Mutating a minibinder against a DUF4276 family protein

The starting design is a 73-residue helical minibinder with no reliably modelled position on its target, a DUF4276 family protein from Pseudomonadota. All structures here are computed, and each verdict rests on a prediction of the interface rather than a measured affinity.

Target: MVRLVCQELESWYIADLNALALAFPECKIDTPALRKRFAQPDSWKKPSAELERLIPAFQKRSGARLMADRLREEDSRSPSFRAFVNGVRRLAHELGYQAPA

Starting design: QSERERAREMFLAFAAALHKKLPGLPPDKVALVFLKAMIRYFPGVAGFSKMSESQRKEFLSRAAEIIEEFENQ

The predicted pose of the binder on its target:
């Protein structure tokens, strides 16, 4: 089943601080303090606001491009991200996707 | 309520477009390219059932850019 984020997509970014640090190397992002603070990333109501405070250079579109290549299921602390990846993977397998006619 | 059905529609439309350019990709690759396209070109999507027809068309148009970039690697 594909699960959708009912909140902001930026929950997935704060869930993967390794990816975030690679995307914004000038910022000190992947720290033990922030890992603890973001231990439950899906519970944040406005993760985009917190992300913009931590990373002044973050912009929604450019940040999404940077993070799309760097997010990893195995590094994520977001259950909703893992559910989404597994749901899409399962959907592809269930459909046995080949070219439609 | 219909999130699963909407997600299936979006995935099938994307997969058809991807197959036209890159036939024969295994399902795991199709899923990853779809995920990349969703993250890159549709940030802040609150849910598939809330997408307008215009947003769906925009996604599929922009996903073609992601597909073309993947093809060139």
């Amino acid at each position: 089943m594909v699960r959708l984020v009912c909140q902001e997509l930026e929950s997935w970014y704060i869930a993967d601080l390794n990816a975030l640090a690679l995307a914004f190397p000038e910022c000190k992002i992947d720290t033990p303090a922030l890992r603890k603070r973001f231990a439950q990333p899906d519970s944040w109501k406005k993760p985009s606001a917190e992300l913009e405070r931590l990373i002044p250079a973050f912009q929604k579109r450019s940040g999404a491009r940077l993070m799309a290549d760097r997010l990893r299921e195995e590094d994520s602390r977001s259950p909703s991200f893992r559910a989404f990846v597994n749901g899409v993977r399962r959907l592809a397998h269930e459909l046995g996707y080949q070219a439609p006619a | 309520q219909s999130e699963r059905e909407r997600a299936r529609e979006m995935f099938l439309a994307f997969a058809a477009a991807l197959h036209k350019k890159l036939p024969g990709l295994p399902p795991d690759k199709v899923a990853l390219v779809f995920l990349k396209a969703m993250i890159r070109y549709f940030p802040g999507v609150a849910g598939f059932s809330k997408m307008s027809e215009s947003q769906r068309k925009e996604f599929l148009s922009r996903a073609a850019e992601i597909i073309e970039e993947f093809e060139n690697q």

Each mutant is built from, and compared with, the best design so far, called the template. Mutations are always in the binder, and target residues are marked as such.

Mutant 1. What does P27->D/L35->D/I39->M do to helix 2? Prediction: the trio is expected to diminish binding. Two nonpolar side chains become acidic, but neither template nor mutant docks reliably, so contacts offer no explanation.

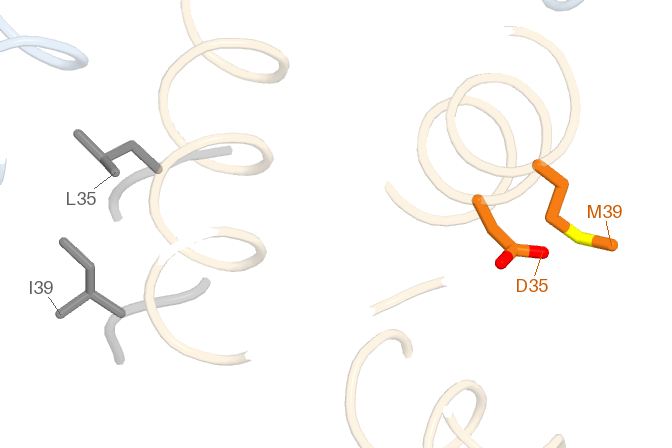
I39->M and L35->D, with the old binder laid onto the new pose; old side chains are gray, new ones orange and target residues blue, though none is near enough to appear here. Only one of the repeated predictions is pictured each time, with dashes for its possible hydrogen bonds; the text counts only contacts that most of the models share.

Mutant 2. How does A15->K, in helix 1, fare? Prediction: binding stays about level. The lysine grazes target L95 and G96, apparently too lightly to matter, and the template is retained.

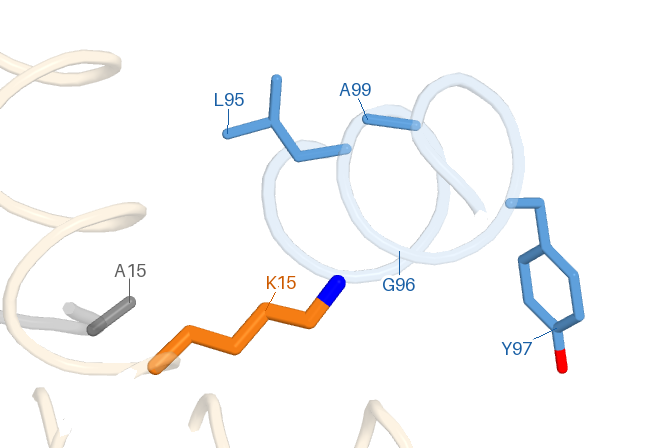
A15->K with target L95, G96 and Y97.

Mutant 3. What about an aromatic ring there, A15->F? Prediction: this one is predicted to diminish binding. The placement remains uncertain, so the drop cannot be traced to any contact.

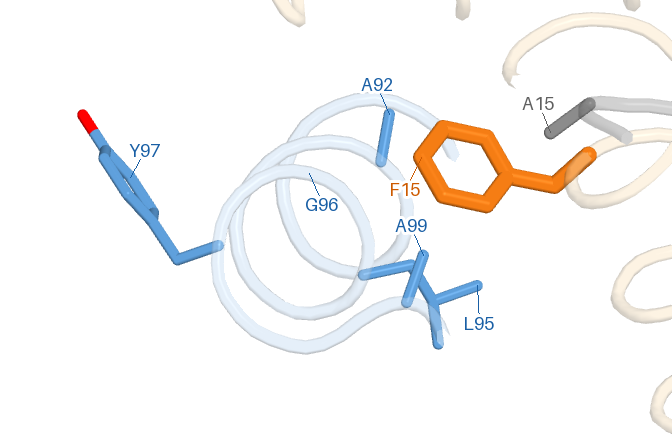
A15->F with target A92, L95 and Y97.

Mutant 4. What follows from K50->Q, in the loop after helix 2? Prediction: binding is essentially unchanged. Removing the positive charge leaves the binder without a settled position, as before.

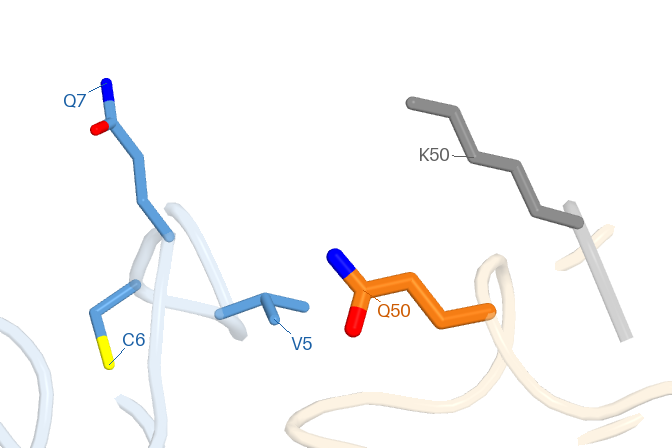
K50->Q with target V5, C6 and Q7.

Mutant 5. How does helix 1 respond to R8->Q/F11->L/L12->F? Prediction: together they should diminish binding. A charge disappears and the aromatic ring moves one position along, but no dependable interface shows which change matters.

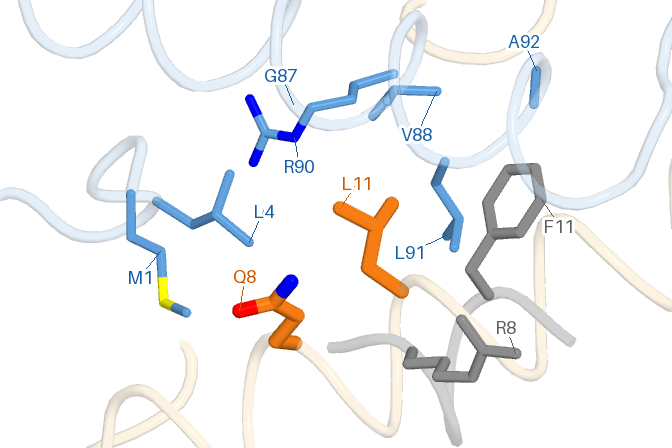
F11->L and R8->Q with target V88, L91 and A92.

Mutant 6. What comes of P27->I/F48->M, in helix 2 and the following loop? Prediction: the pair is computed to diminish binding. Both positions stay nonpolar, and the docking is too uncertain to supply a cause.

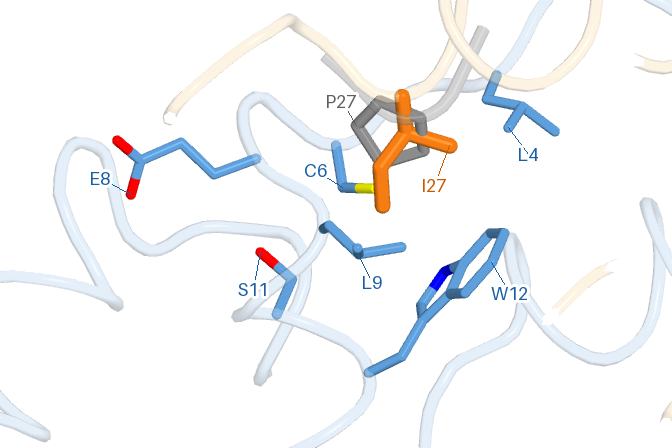
P27->I, with the old binder laid onto the new pose, near target L4, L9 and W12.

Mutant 7. What is the effect of G47->F in that loop? Prediction: it is expected to diminish binding. Replacing glycine may restrict the backbone, though there are no trustworthy contacts to support this idea.

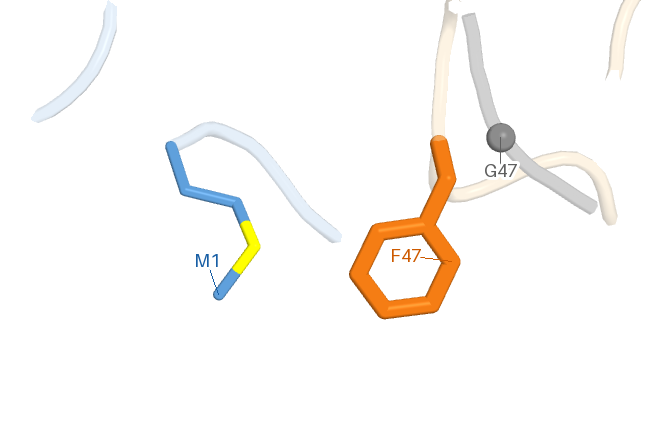
G47->F, with the old binder laid onto the new pose, near target M1.

Mutant 8. And V45->H, in the same loop? Prediction: binding hardly moves. With either valine or the more polar histidine, the binder finds no definite site. The starting design remains the template.

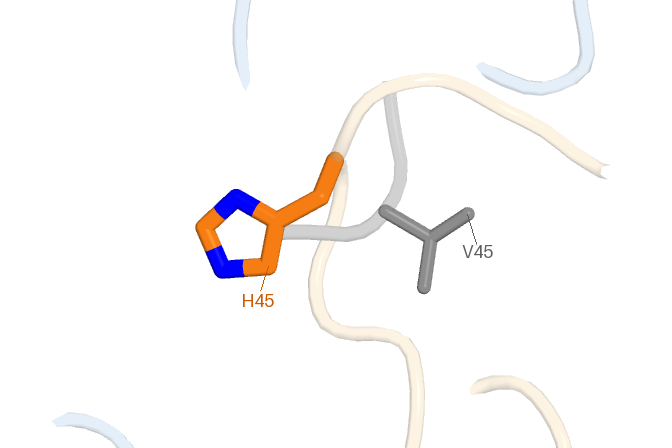
V45->H, with no target residue near enough to draw.

Mutant 9. What happens with L35->I, in helix 2? Prediction: the swap is predicted to boost binding greatly. The previously unsettled binder now docks, with I35 against target F84, V85 and V88, a nonpolar patch on a helix. Isoleucine matches leucine in size but branches closer to the backbone, so shape probably makes the difference. This mutant becomes the template.

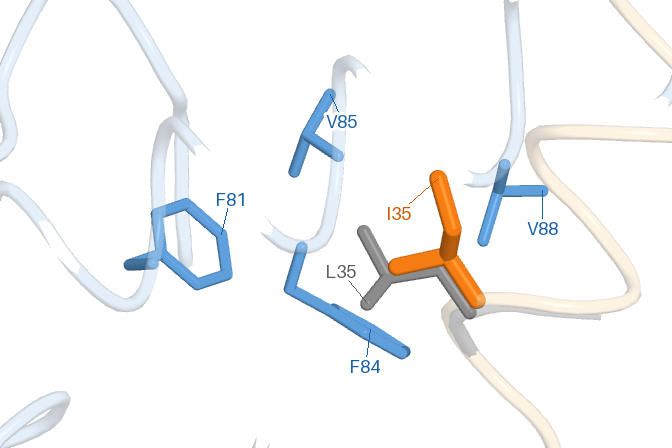
L35->I with target F81, F84, V85 and V88.

Mutant 10. How is L12->K received in helix 1? Prediction: binding is much the same. L12 rests against target L95, whereas lysine keeps no lasting contact. The binder shifts, and its I39 leaves target W12 and L71. The contacts do not explain why these losses cost so little, and the template stands.

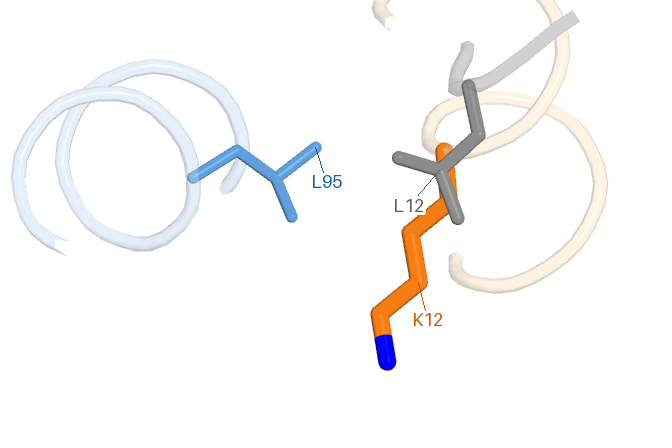
L12->K with target L95.

Mutant 11. What does F11->V/A15->K/L32->D do across helices 1 and 2? Prediction: the combination should boost binding. D32 forms a salt bridge with target R89, where leucine had no stable partner. K15 lies against target L95 and G96, replacing alanine's contact with target Y97. V11 keeps target L91 and L95 but gives up phenylalanine's reach to V88 and A92, and binder M38 leaves target F84. The new charge pair may outweigh the lost packing, although no mutant isolates it. All three mutations enter the template.

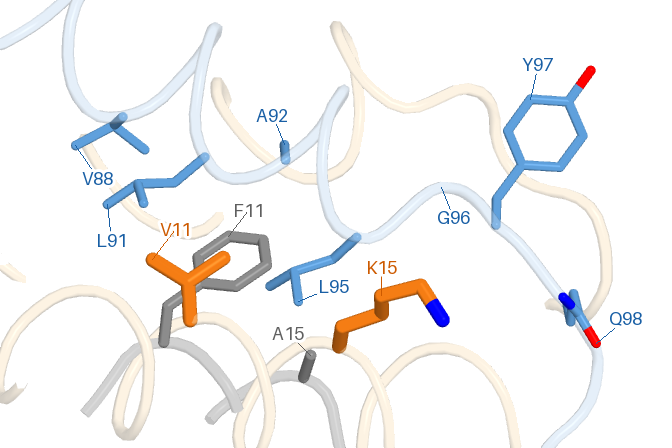
F11->V and A15->K with target L91, L95 and G96.

Mutant 12. What results from A31->I/A46->L, in helix 2 and the loop? Prediction: they are computed to diminish binding sharply, and reliable docking is lost. A31 sits against target V88 and R89 in the template, while A46 has no regular partner. Isoleucine may be too bulky for that spot, but the leucine could also contribute.

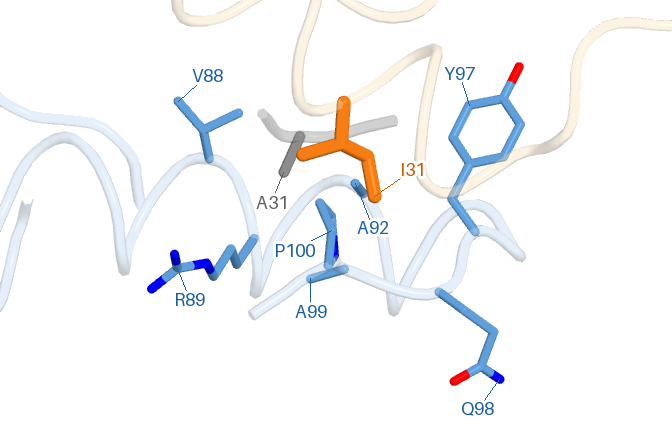
A31->I with target V88, R89 and A92.

Mutant 13. How does L12->D/I35->M/F48->Y fare, spanning helices 1 and 2 and the loop? Prediction: expect it to diminish binding severely, leaving no clear placement. Three nonpolar contacts are disturbed: L12 with target L95, I35 with target F84, V85 and V88, and F48 with target L4 and F84. Added polarity or the loss of isoleucine's shape could each be responsible.

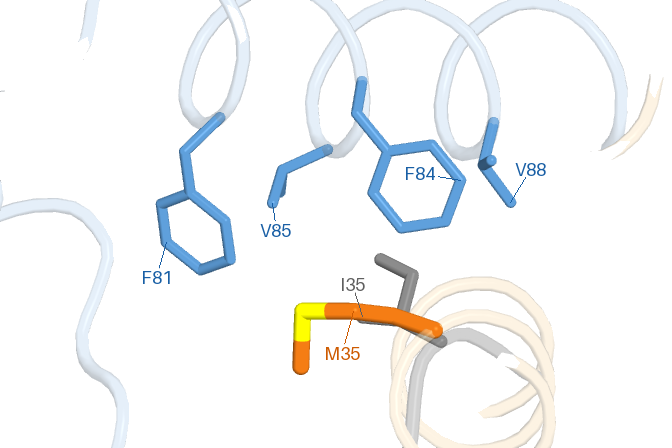
I35->M with target F84, V85 and V88.

Mutant 14. What about A31->N/F42->L, in helix 2 and the loop? Prediction: this pair is expected to diminish binding greatly, and the binder no longer settles. In the template, F42 only brushes target L9, while A31 nestles against target V88 and R89. Both replacements for A31 are larger, which suggests limited room, though neither is tried alone.

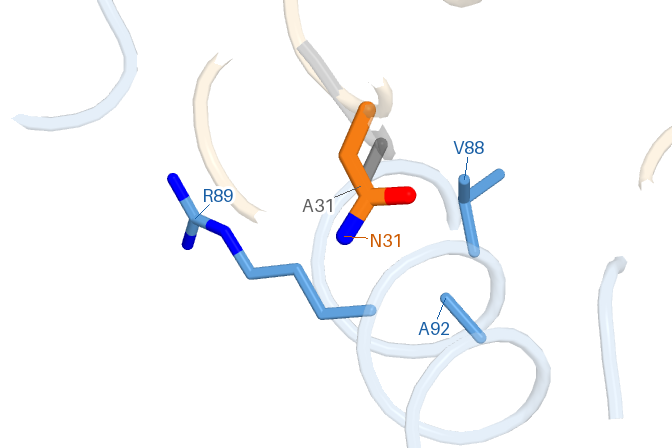
A31->N with target V88, R89 and A92.

Mutant 15. What does G44->N/Q55->D bring to the loop and helix 3? Prediction: the two are predicted to boost binding. Asparagine rests against target K60, which glycine only skims, while position 55 has no persistent contact either way. Binder M38 regains target F84, A46 meets target L9, and F48 reaches target V88. A better seated loop is a plausible cause, though the mutations cannot be credited separately. Both join the template.

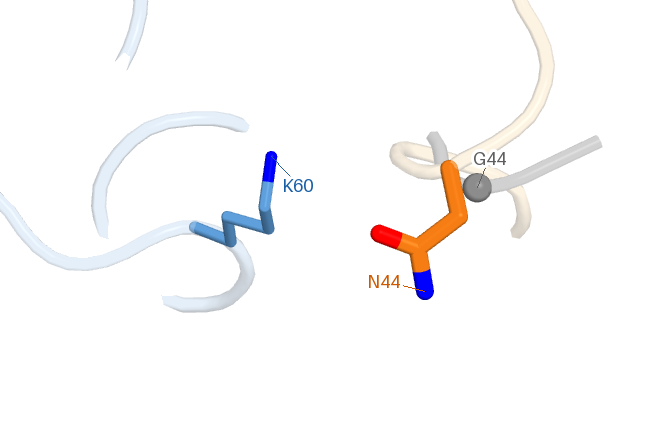
G44->N with target K60.

Mutant 16. What follows from reversing a charge in helix 2 with R40->E? Prediction: the reversal should diminish binding steeply. R40 lies against target R65, so an acid might seem a natural partner, yet the mutant loses its defined position. Arginine's long side chain may provide packing that outweighs the repulsion between like charges.

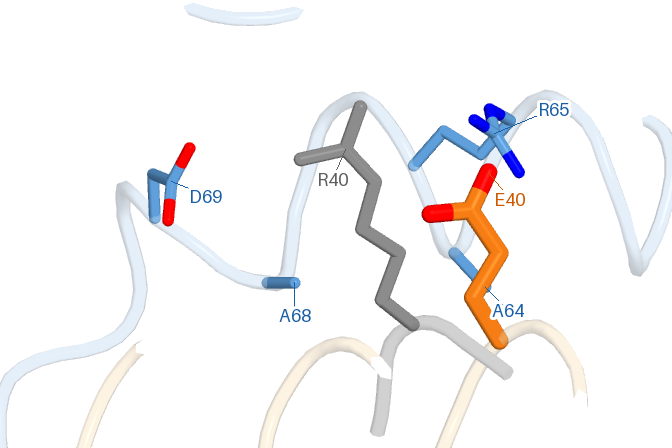
R40->E, with the mutant laid onto the template's pose, near target R65, A68 and D69.

Mutant 17. How does R40->I/K50->R fare, in helix 2 and the loop? Prediction: it is computed to diminish binding greatly. I40 touches target R65 and adds A68, but R50 loses lysine's hydrogen bond to the backbone of target C6. Binder K15 leaves target L95, and P43 leaves target A64. Gains elsewhere evidently do not compensate: salt bridges from binder D32 and K36 to target R89 and D69, and a hydrogen bond from N44 to target K60. Either mutation could be the cause.

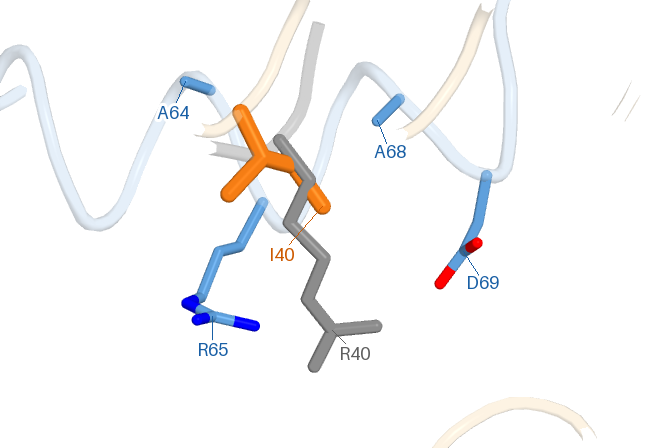
R40->I with target R65, A68 and D69.

Mutant 18. What is the effect of R8->Y in helix 1? Prediction: tyrosine is expected to diminish binding. It preserves arginine's packing with target L91 and L95, but trades a salt bridge to target E94 for a hydrogen bond to target Q98. Binder K50 also lets go of the target C6 backbone. These lost polar links may account for the decline.

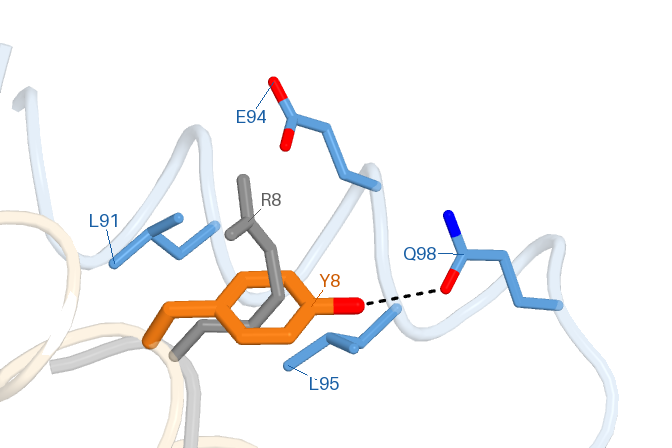
R8->Y with target L91, E94, L95 and Q98.

Mutant 19. What happens with Y41->N, in helix 2? Prediction: the change is predicted to boost binding. Tyrosine has no consistent target contact, and the smaller asparagine only brushes target R61. Binder R8 even loses its salt bridge to target E94, so the contacts leave the gain unexplained. The mutation is kept.

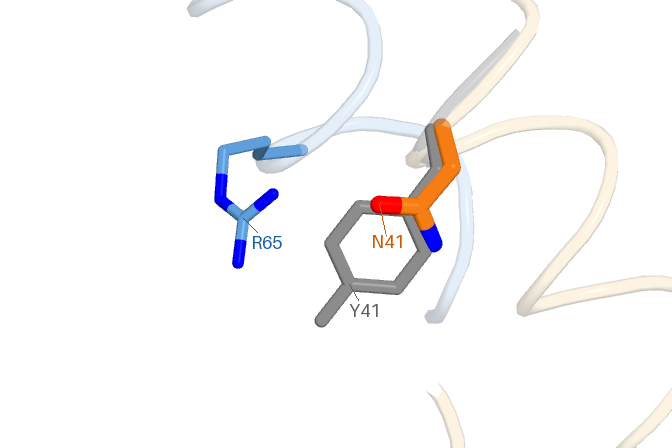
Y41->N with target R65.

Mutant 19 is the best design overall, with a confidently modelled interface and far better predicted binding than the start. It carries F11->V/A15->K/L32->D/L35->I/Y41->N/G44->N/Q55->D.

Final design: QSERERAREMVLAFKAALHKKLPGLPPDKVADVFIKAMIRNFPNVAGFSKMSESDRKEFLSRAAEIIEEFENQ

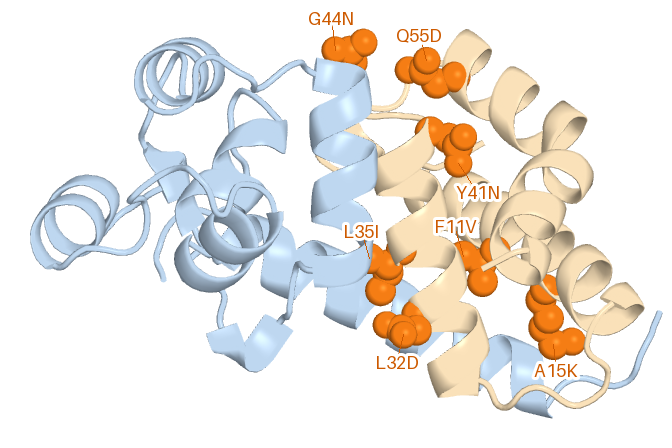
The final complex, with the target pale blue, the binder pale orange and side chains that differ from the start as orange spheres.

What does this target want from a binder? The predictions favor nonpolar cover for target F84, V85 and V88, centered on isoleucine at binder position 35 and supported by F34, M38, F48 and a small residue at 31. Binder V11, L12 and the long side chains of R8 and K15 extend that cover to the patch around target L91 and L95, while I39 meets target W12 and A68.

Around this core, the models favor polar partners: binder R4 for target E94, D28 for target H93, N44 for target K60, and K50 for the target C6 backbone. Arginine is preferred at 40 despite neighboring target R65, as is asparagine over tyrosine at 41. Binder D32 is retained, but its salt bridge comes and goes and is absent from the final model.

The predictions argue against glutamate at 40 and tyrosine at 8. Less firmly, because these changes come in combinations, they discourage enlarging A31, replacing I35 or making F48 more polar.